Side-chain swaps in a minibinder against a DUF1036 domain

A tryptophan on one of the target's strands stands out in this binding site, where it is joined by several tyrosines and by loops rich in glycine and proline. The target is a DUF1036 domain-containing protein from Actinomycetes, and the sequence shown may be a single domain of it.

Target sequence: MELHFRNRYTSRVWVAIMFYSPDGCRDYGQWGTRGWWAIDPGGEAHVLNTSNRYAAFYAEAANGAVWTGPYGPMYVYQNAFDSCLNIGSTAARAVGTRLVDMNGYSRYYVNLTS

Starting minibinder, 78 residues: NRILRDAAREIRPMLEFFLIIMASMIESFVDVLPKYEGDRELFERRRDRLRRMMRAHYDQFVRNVARVLRRAREELEQ

Backbone model:
């Protein structure tokens, strides 16, 4: 399954994901965190290939808009990062995430709108 | 009752994802149990980390459910 984000918003967006990572995060509960994909308005990014039905995301726009949800926390960093769900740092901030259910689709699109 | 149906619809994915995360954390610990053979300190550190991780996700889940139920109660009192 492929996870894609489309920026249908009016401002540049940065996306971070929470995803199943059984090998990369074996010692930290098998879930990883990764950011950032920068996506200009009208743009698209392919951010993940996964065998898991679920992923989650956080996104923020240059104009201050955010896409959050009740899942997490996910720890995000100012710079690009590739970490594990249960690793925190004083350099990170905790954000909420929105669940993505890709249930049986080979490609799944999240449309970021207002 | 629509208010209660909406609350259940919001809580169910919270529960489903919570169970997936918990199962993944437990499986992670079980898969690496053989690595702890003969190393009591490593075992204790990993056990304690698992406990902390599970507690954090449990507490977040409880807070999320409580928020939904509090909102539903307030709506029913209208």
């Amino acid at each position: 399954m492929e996870l894609h984000f489309r920026n249908r918003y009016t401002s540049r967006v940065w996306v971070a994901i929470m995803f199943y990572s059984p090998d990369g995060c074996r010692d930290y509960g098998q879930w990883g965190t990764r950011g950032w994909w920068a996506i200009d308005p009208g743009g698209e990014a392919h951010v993940l290939n996964t065998s898991n039905r679920y992923a989650a995301f956080y996104a923020e726009a240059a104009n201050g808009a955010v896409w959050t949800g009740p899942y997490g926390p996910m720890y995000v960093y100012q710079n690009a990062f590739d970490s594990c769900l249960n690793i925190g740092s004083t350099a990170a901030r905790a954000v909420g995430t929105r669940l993505v259910d890709m249930n049986g689709y080979s490609r799944y699109y999240v449309n970021l709108t207002s | 009752n629509r208010i209660l149906r909406d609350a259940a619809r919001e809580i169910r994915p919270m529960l489903e994802f919570f169970l997936i995360i918990m199962a993944s954390m437990i499986e992670s610990f079980v898969d690496v149990l053989p690595k702890y053979e003969g190393d009591r300190e490593l075992f204790e550190r990993r056990r304690d980390r698992l406990r902390r991780m599970m507690r954090a996700h449990y507490d977040q889940f409880v807070r999320n459910v409580a928020r939904v139920l509090r909102r539903a109660r307030e709506e029913l009192e209208q």

All structures and outcomes here are computed, and none has been checked by experiment.

The binder meets the target with two helices. On the first, Ile21 and Ser24 contact that tryptophan, target Trp31, while Phe17 lies among it and other hydrophobic target side chains. The second helix runs along the target loops that carry Asp27, Asn86 and Pro70. Each design below makes one or more swaps in the running best, initially the starting sequence, and is compared with it.

M53N outperforms the starting design in silico. Binder position 53, on the second helix, rests against target Asn86 as either methionine or asparagine. A short amide may suit this polar neighbour better than a long hydrophobic chain, although no new hydrogen bond appears. Elsewhere, binder Glu27 gains contact with target Gln30 and binder Met25 leaves target Gly29. Asn53 is carried forward.

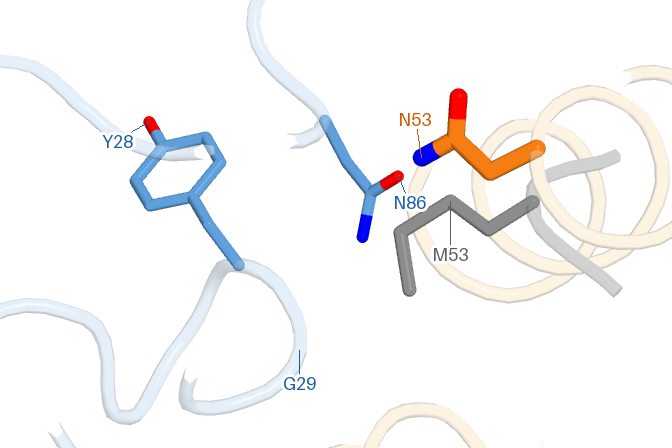
M53N is shown with the old side chain in gray, the new one in orange, and target Tyr28, Gly29 and Asn86 in blue. Throughout, dashed lines are the polar contacts of just the one model drawn; some don't hold up in repeat predictions, and the text doesn't count them.

S24G comes out about level with the running best. Removing this first-helix serine costs a hydrogen bond to target Trp31, and the glycine only grazes target Gly29 and Gln30. New hydrogen bonds from binder Ser28 to the backbone of target Asp27 and Tyr28 may compensate, though binder Arg49 loses its own to Asp27. Ser24 stays.

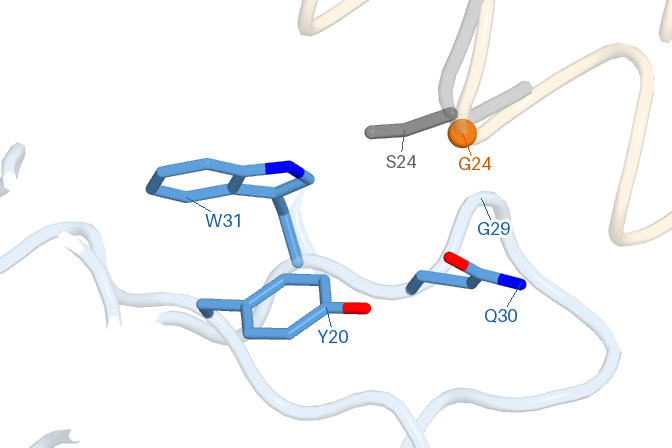
S24G is shown beside target Tyr20, Gly29, Gln30 and Trp31.

With M14V/Q60F, the design outperforms the running best in silico by a wide margin. On the first helix, Val14 keeps the methionine's contacts with target Pro70 and Tyr71. On the second, Gln60 hardly reached the target, whereas Phe60 lies across the target loop from Pro70 to Pro73 and touches Gly96. Binder His57 also gains contact with target Pro73. Proline rings and exposed glycine backbone make a good resting surface for an aromatic ring, so Phe60 is the likelier contributor, but the pairing leaves that unproven. Both swaps are kept.

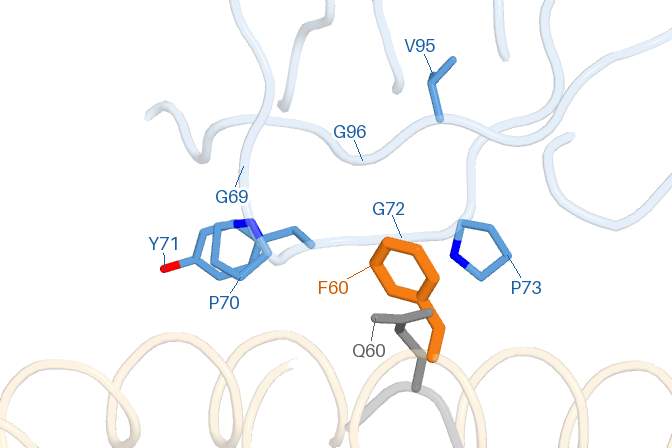
Q60F is shown with the target loop from Gly69 to Pro73, plus Val95 and Gly96.

F17K underperforms severely in silico. Binder Phe17 sits in a hydrophobic cluster made of target Met18, Trp31, Tyr54, Tyr71 and Leu99. With lysine there, the binder cannot be placed reliably on the target, so its new contacts are unknown. The probable cost is twofold: the ring's packing is lost, and a charge would have to shed water to enter the cluster. Phe17 remains.

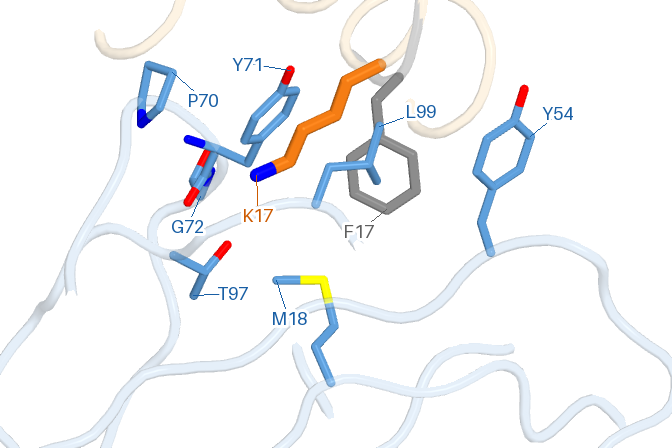
F17K is laid onto the earlier design's pose, among target residues including Met18, Tyr54, Tyr71 and Leu99.

The pair M25N/Y36N underperforms the running best in silico and is set aside. Both positions are on the first helix. Asn25 replaces the methionine's packing against target Asn86 with a hydrogen bond, while Asn36 loses the tyrosine's hydrogen bond to target Asp27 and finds no lasting partner. Binder His57 also slips off target Pro73. Either swap could be responsible.

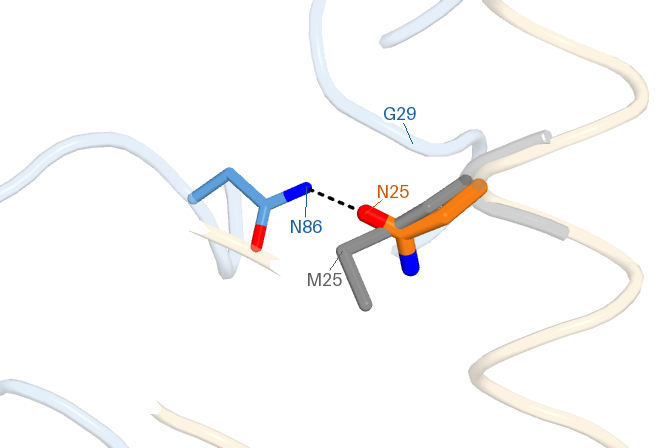
M25N is shown near target Gly29 and Asn86.

A56I outperforms the running best in silico and takes its place. Alanine at this second-helix position scarcely reaches target Pro73 and Tyr75, whereas isoleucine settles against Pro73. No other contact changes, which suggests that the gain comes from filling a small gap beside the proline ring.

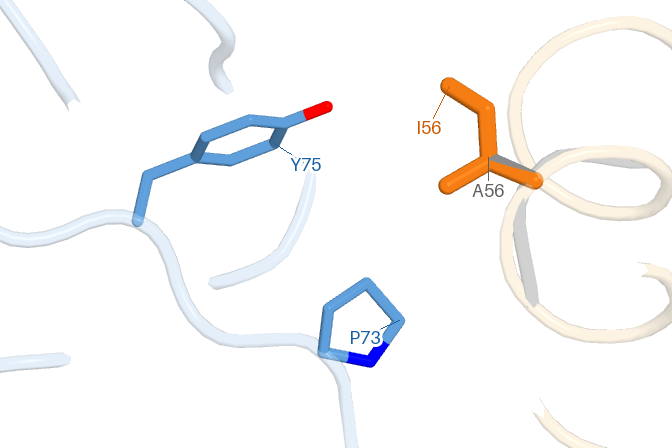
A56I is shown next to target Pro73 and Tyr75.

V14L makes little difference in silico, so Val14 stays. Leucine touches target Pro70 and Tyr71 just as valine does, suggesting room for a slightly longer aliphatic chain. Binder Glu16 gains a hydrogen bond to target Tyr54 and binder Ile20 reaches target Trp31, while binder His57 loses target Pro73.

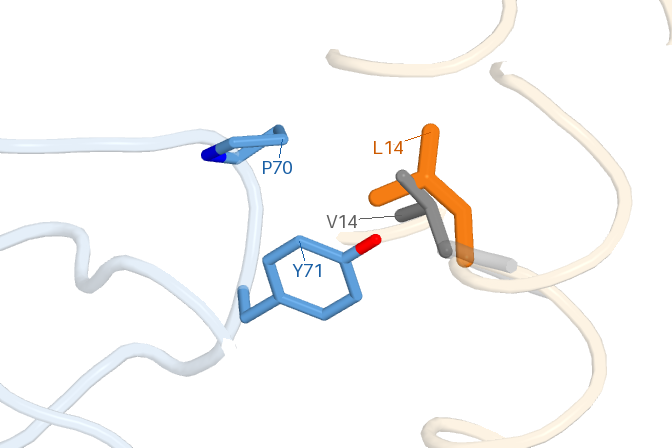
V14L is shown against target Pro70 and Tyr71.

The P13I design underperforms heavily in silico and is dropped. Pro13, on the binder's first helix, only brushes target Tyr71. Ile13 forms a backbone hydrogen bond to that tyrosine, and binder Asn64 gains one to the backbone of target Pro70. Binder His57 loses target Pro73, but that also happens without penalty in V14L, so the contacts do not explain the result. Proline may help set the local shape of the helix.

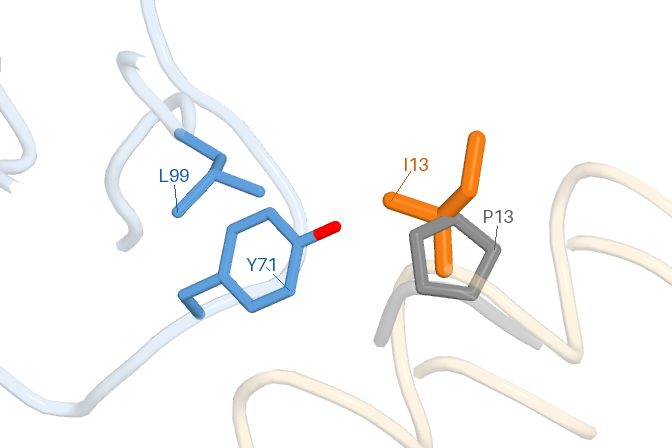
P13I is shown with target Tyr71 and Leu99.

E27A/F60D underperforms the running best in silico by a large margin. Binder position 27 stays at the fringe of target Gln30 with either residue. Asp60 hydrogen-bonds to the backbone of target Gly72 and still touches Pro73, but gives up the ring's contacts with Pro70, Tyr71 and Gly96. Trading broad packing for a small charged group is the more plausible cause, though the swaps are not separated. Neither is kept.

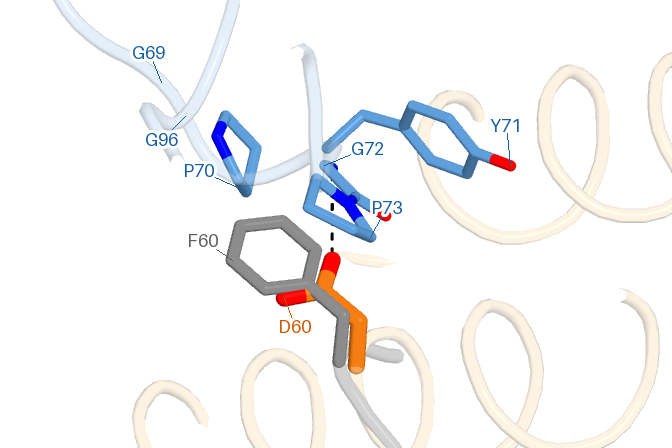
F60D is shown with target Gly69 through Pro73 and Gly96.

In silico, N53L underperforms, and Asn53 is retained. Leucine lies against target Asn86 as asparagine does, so the contacts alone do not distinguish them. Both methionine and leucine have now fared worse than asparagine here, which supports the inference that this polar spot prefers a compact polar partner to a hydrophobic one.

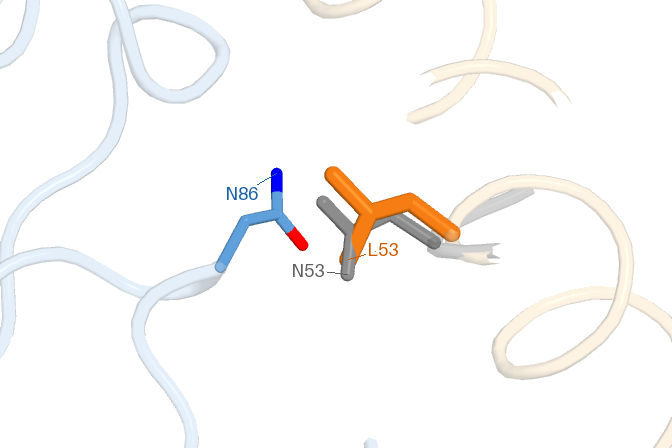
N53L is shown beside target Asn86.

I56T roughly matches the running best, which keeps Ile56. Threonine preserves the contact with target Pro73, and binder Arg46 and Arg49 form salt bridges with target Asp27. Like isoleucine, threonine branches at its first side-chain carbon, which may supply the bulk that alanine lacked.

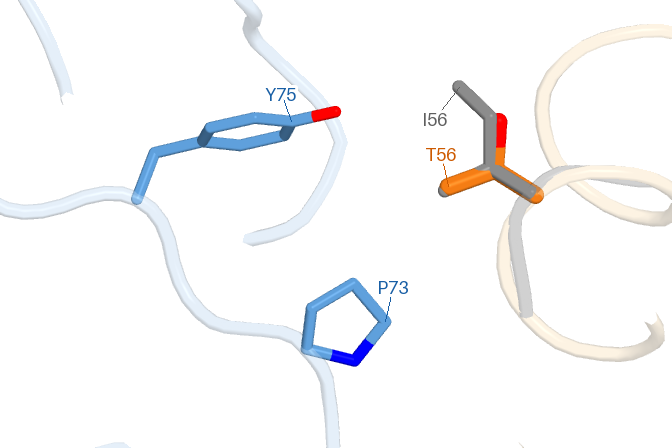
I56T is shown near target Pro73 and Tyr75.

V14F underperforms in silico and is not carried forward. Phenylalanine contacts the same target residues as valine, Pro70 and Tyr71, and the design falls behind despite added salt bridges from binder Arg46 and Arg49 to target Asp27. The contacts give no clear reason. Since leucine is tolerated, a rigid aromatic ring may simply be too bulky here.

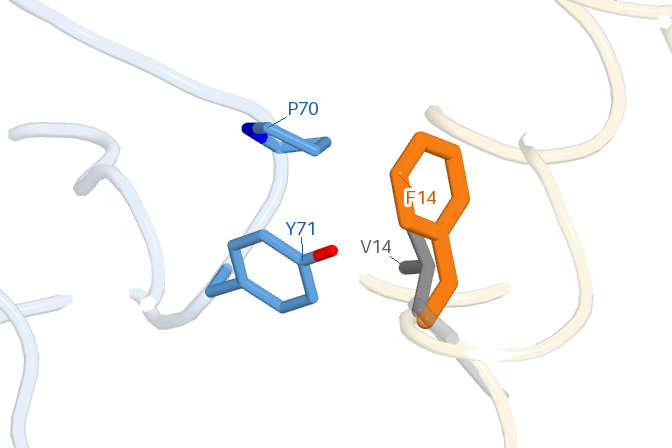
V14F is shown alongside target Pro70 and Tyr71.

With I56V, the outcome is essentially unchanged, and Ile56 stays. Valine still reaches target Pro73. Isoleucine, threonine and valine thus behave alike at this binder position, suggesting that modest bulk near the backbone matters more than length or strict hydrophobicity.

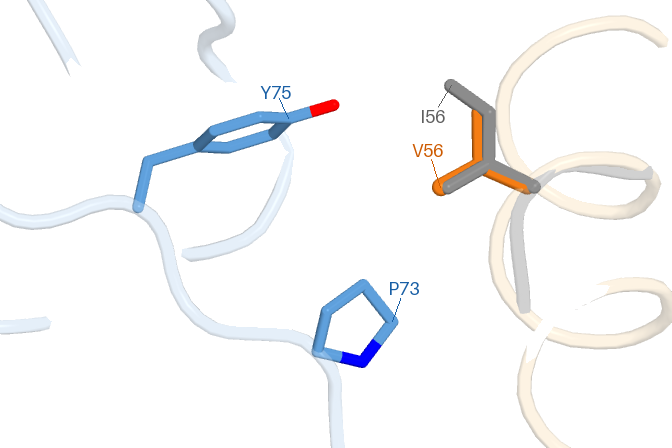
I56V is shown with target Pro73 and Tyr75.

E27L performs on a par with the running best and is not adopted. Neither glutamate nor leucine makes more than glancing contact with target Gln30, which fits a peripheral position on the first helix. Around target Asn86, one hydrogen bond replaces another, as binder Asn53 gains one to its backbone and binder His57 loses its own.

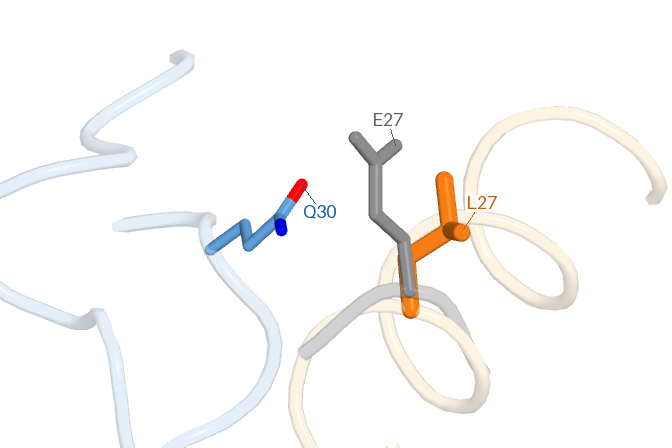
E27L is shown next to target Gln30.

Together, S24F/E27T strongly underperform in silico, and both are discarded. Phe24 exchanges the serine's hydrogen bond to target Trp31 for packing against target Tyr20, Gln30 and Trp31, while Thr27 remains marginal to Gln30. Binder Asp31 loses its salt bridge with target Arg26, and binder Arg46 gains one with target Asp27. Because glycine is tolerated at 24 and leucine at 27, a reasonable but unconfirmed reading is that the large ring crowds a close approach between helix and target.

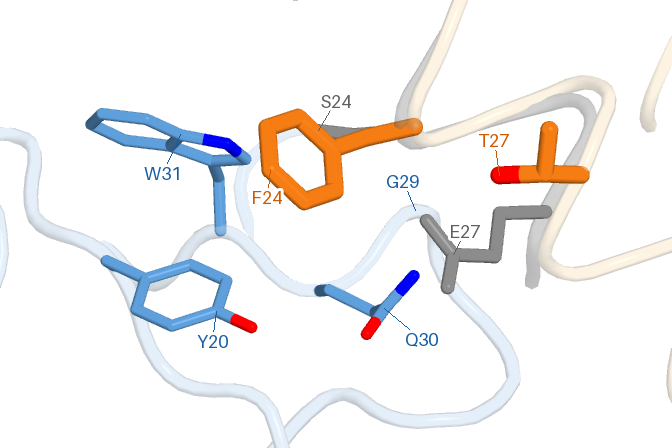
S24F/E27T is shown with target Tyr20, Gly29, Gln30 and Trp31.

D31Y neither gains nor loses appreciably in silico, so binder Asp31 remains. The swap removes the first helix's salt bridge with target Arg26, and the tyrosine finds no stable contact. Binder Ser24 and Glu27 gain hydrogen bonds to target Gln30, and binder Arg46 pairs with target Asp27. The original salt bridge may be worth little, as is common near solvent, or these contacts may offset its loss.

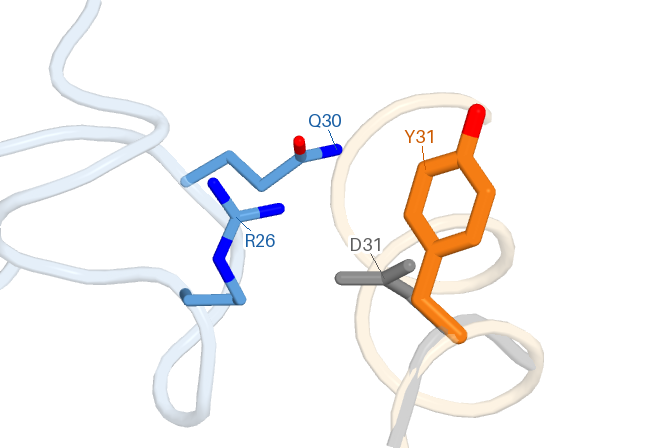
D31Y is shown near target Arg26 and Gln30.

The N53H/F60S design underperforms sharply in silico. His53 keeps contact with target Asn86 and adds a hydrogen bond to its backbone. Ser60 hydrogen-bonds to the backbone of target Gly72 but loses all of the phenylalanine's packing. Binder Val14 also leaves target Pro70, while binder Glu16 gains contacts with target Arg53 and Tyr54. As in E27A/F60D, a hydrogen bond seems a poor substitute for the ring, although His53 may share the blame. Neither swap is kept.

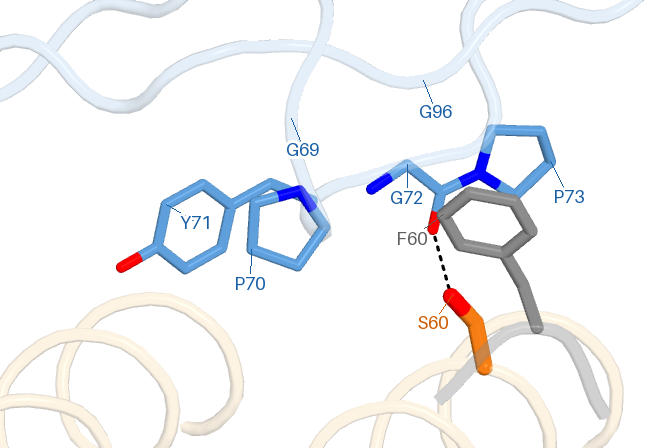
F60S is shown beside the target loop from Gly69 to Pro73, along with Gly96.

V32N ends up about even with the running best, which retains Val32. Valine on the first helix leans against target Arg26, whereas asparagine hydrogen-bonds to target Asp27. Binder Lys35 also comes close to the similarly charged target Arg26, which may cancel any benefit from the new bond.

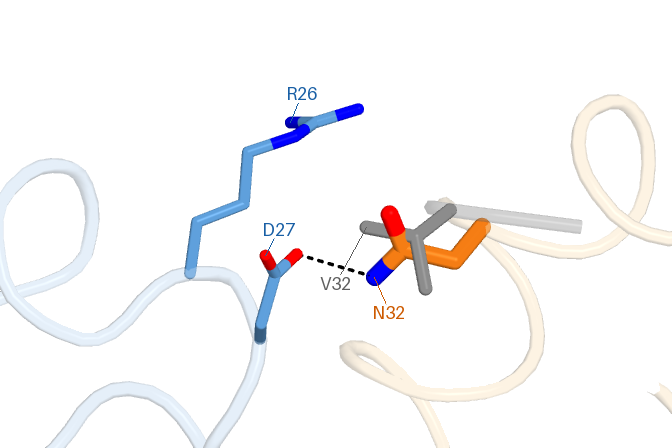
V32N is shown with target Arg26 and Asp27.

The best design overall carries M14V/M53N/A56I/Q60F. It far outperforms the starting design in silico, and its interface is predicted with confidence.

Final sequence: NRILRDAAREIRPVLEFFLIIMASMIESFVDVLPKYEGDRELFERRRDRLRRNMRIHYDFFVRNVARVLRRAREELEQ

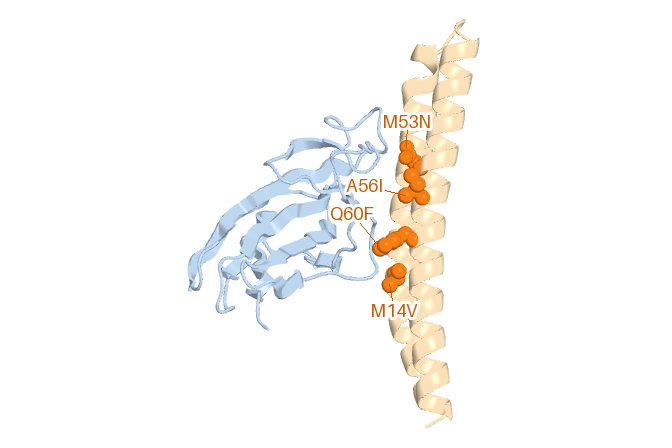
The whole final complex is shown with the target in pale blue, the binder in pale orange, and side chains that differ from the start as orange spheres.

The predictions favor a binder with an aromatic anchor on each helix. Phe17 occupies the hydrophobic cluster around target Trp31, and Phe60 covers the target loop from Pro70 to Pro73, although the evidence for Phe60 comes entirely from paired swaps. Around these anchors, the favored binder residues are valine or leucine at 14, a compact polar asparagine at 53 facing target Asn86, and a branched isoleucine, valine or threonine at 56 against target Pro73. Position 24 appears to need a small residue, and position 13 does much better with proline than with isoleucine. Binder positions 27, 31 and 32 tolerate the single swaps tried without benefiting from them.

The predictions argue against a charge at 17, a hydrophobic chain at 53, and an aromatic ring at 14 or, probably, at 24. They also disfavor designs that give up the ring at 60 for a small polar or charged side chain, even when it makes a new hydrogen bond.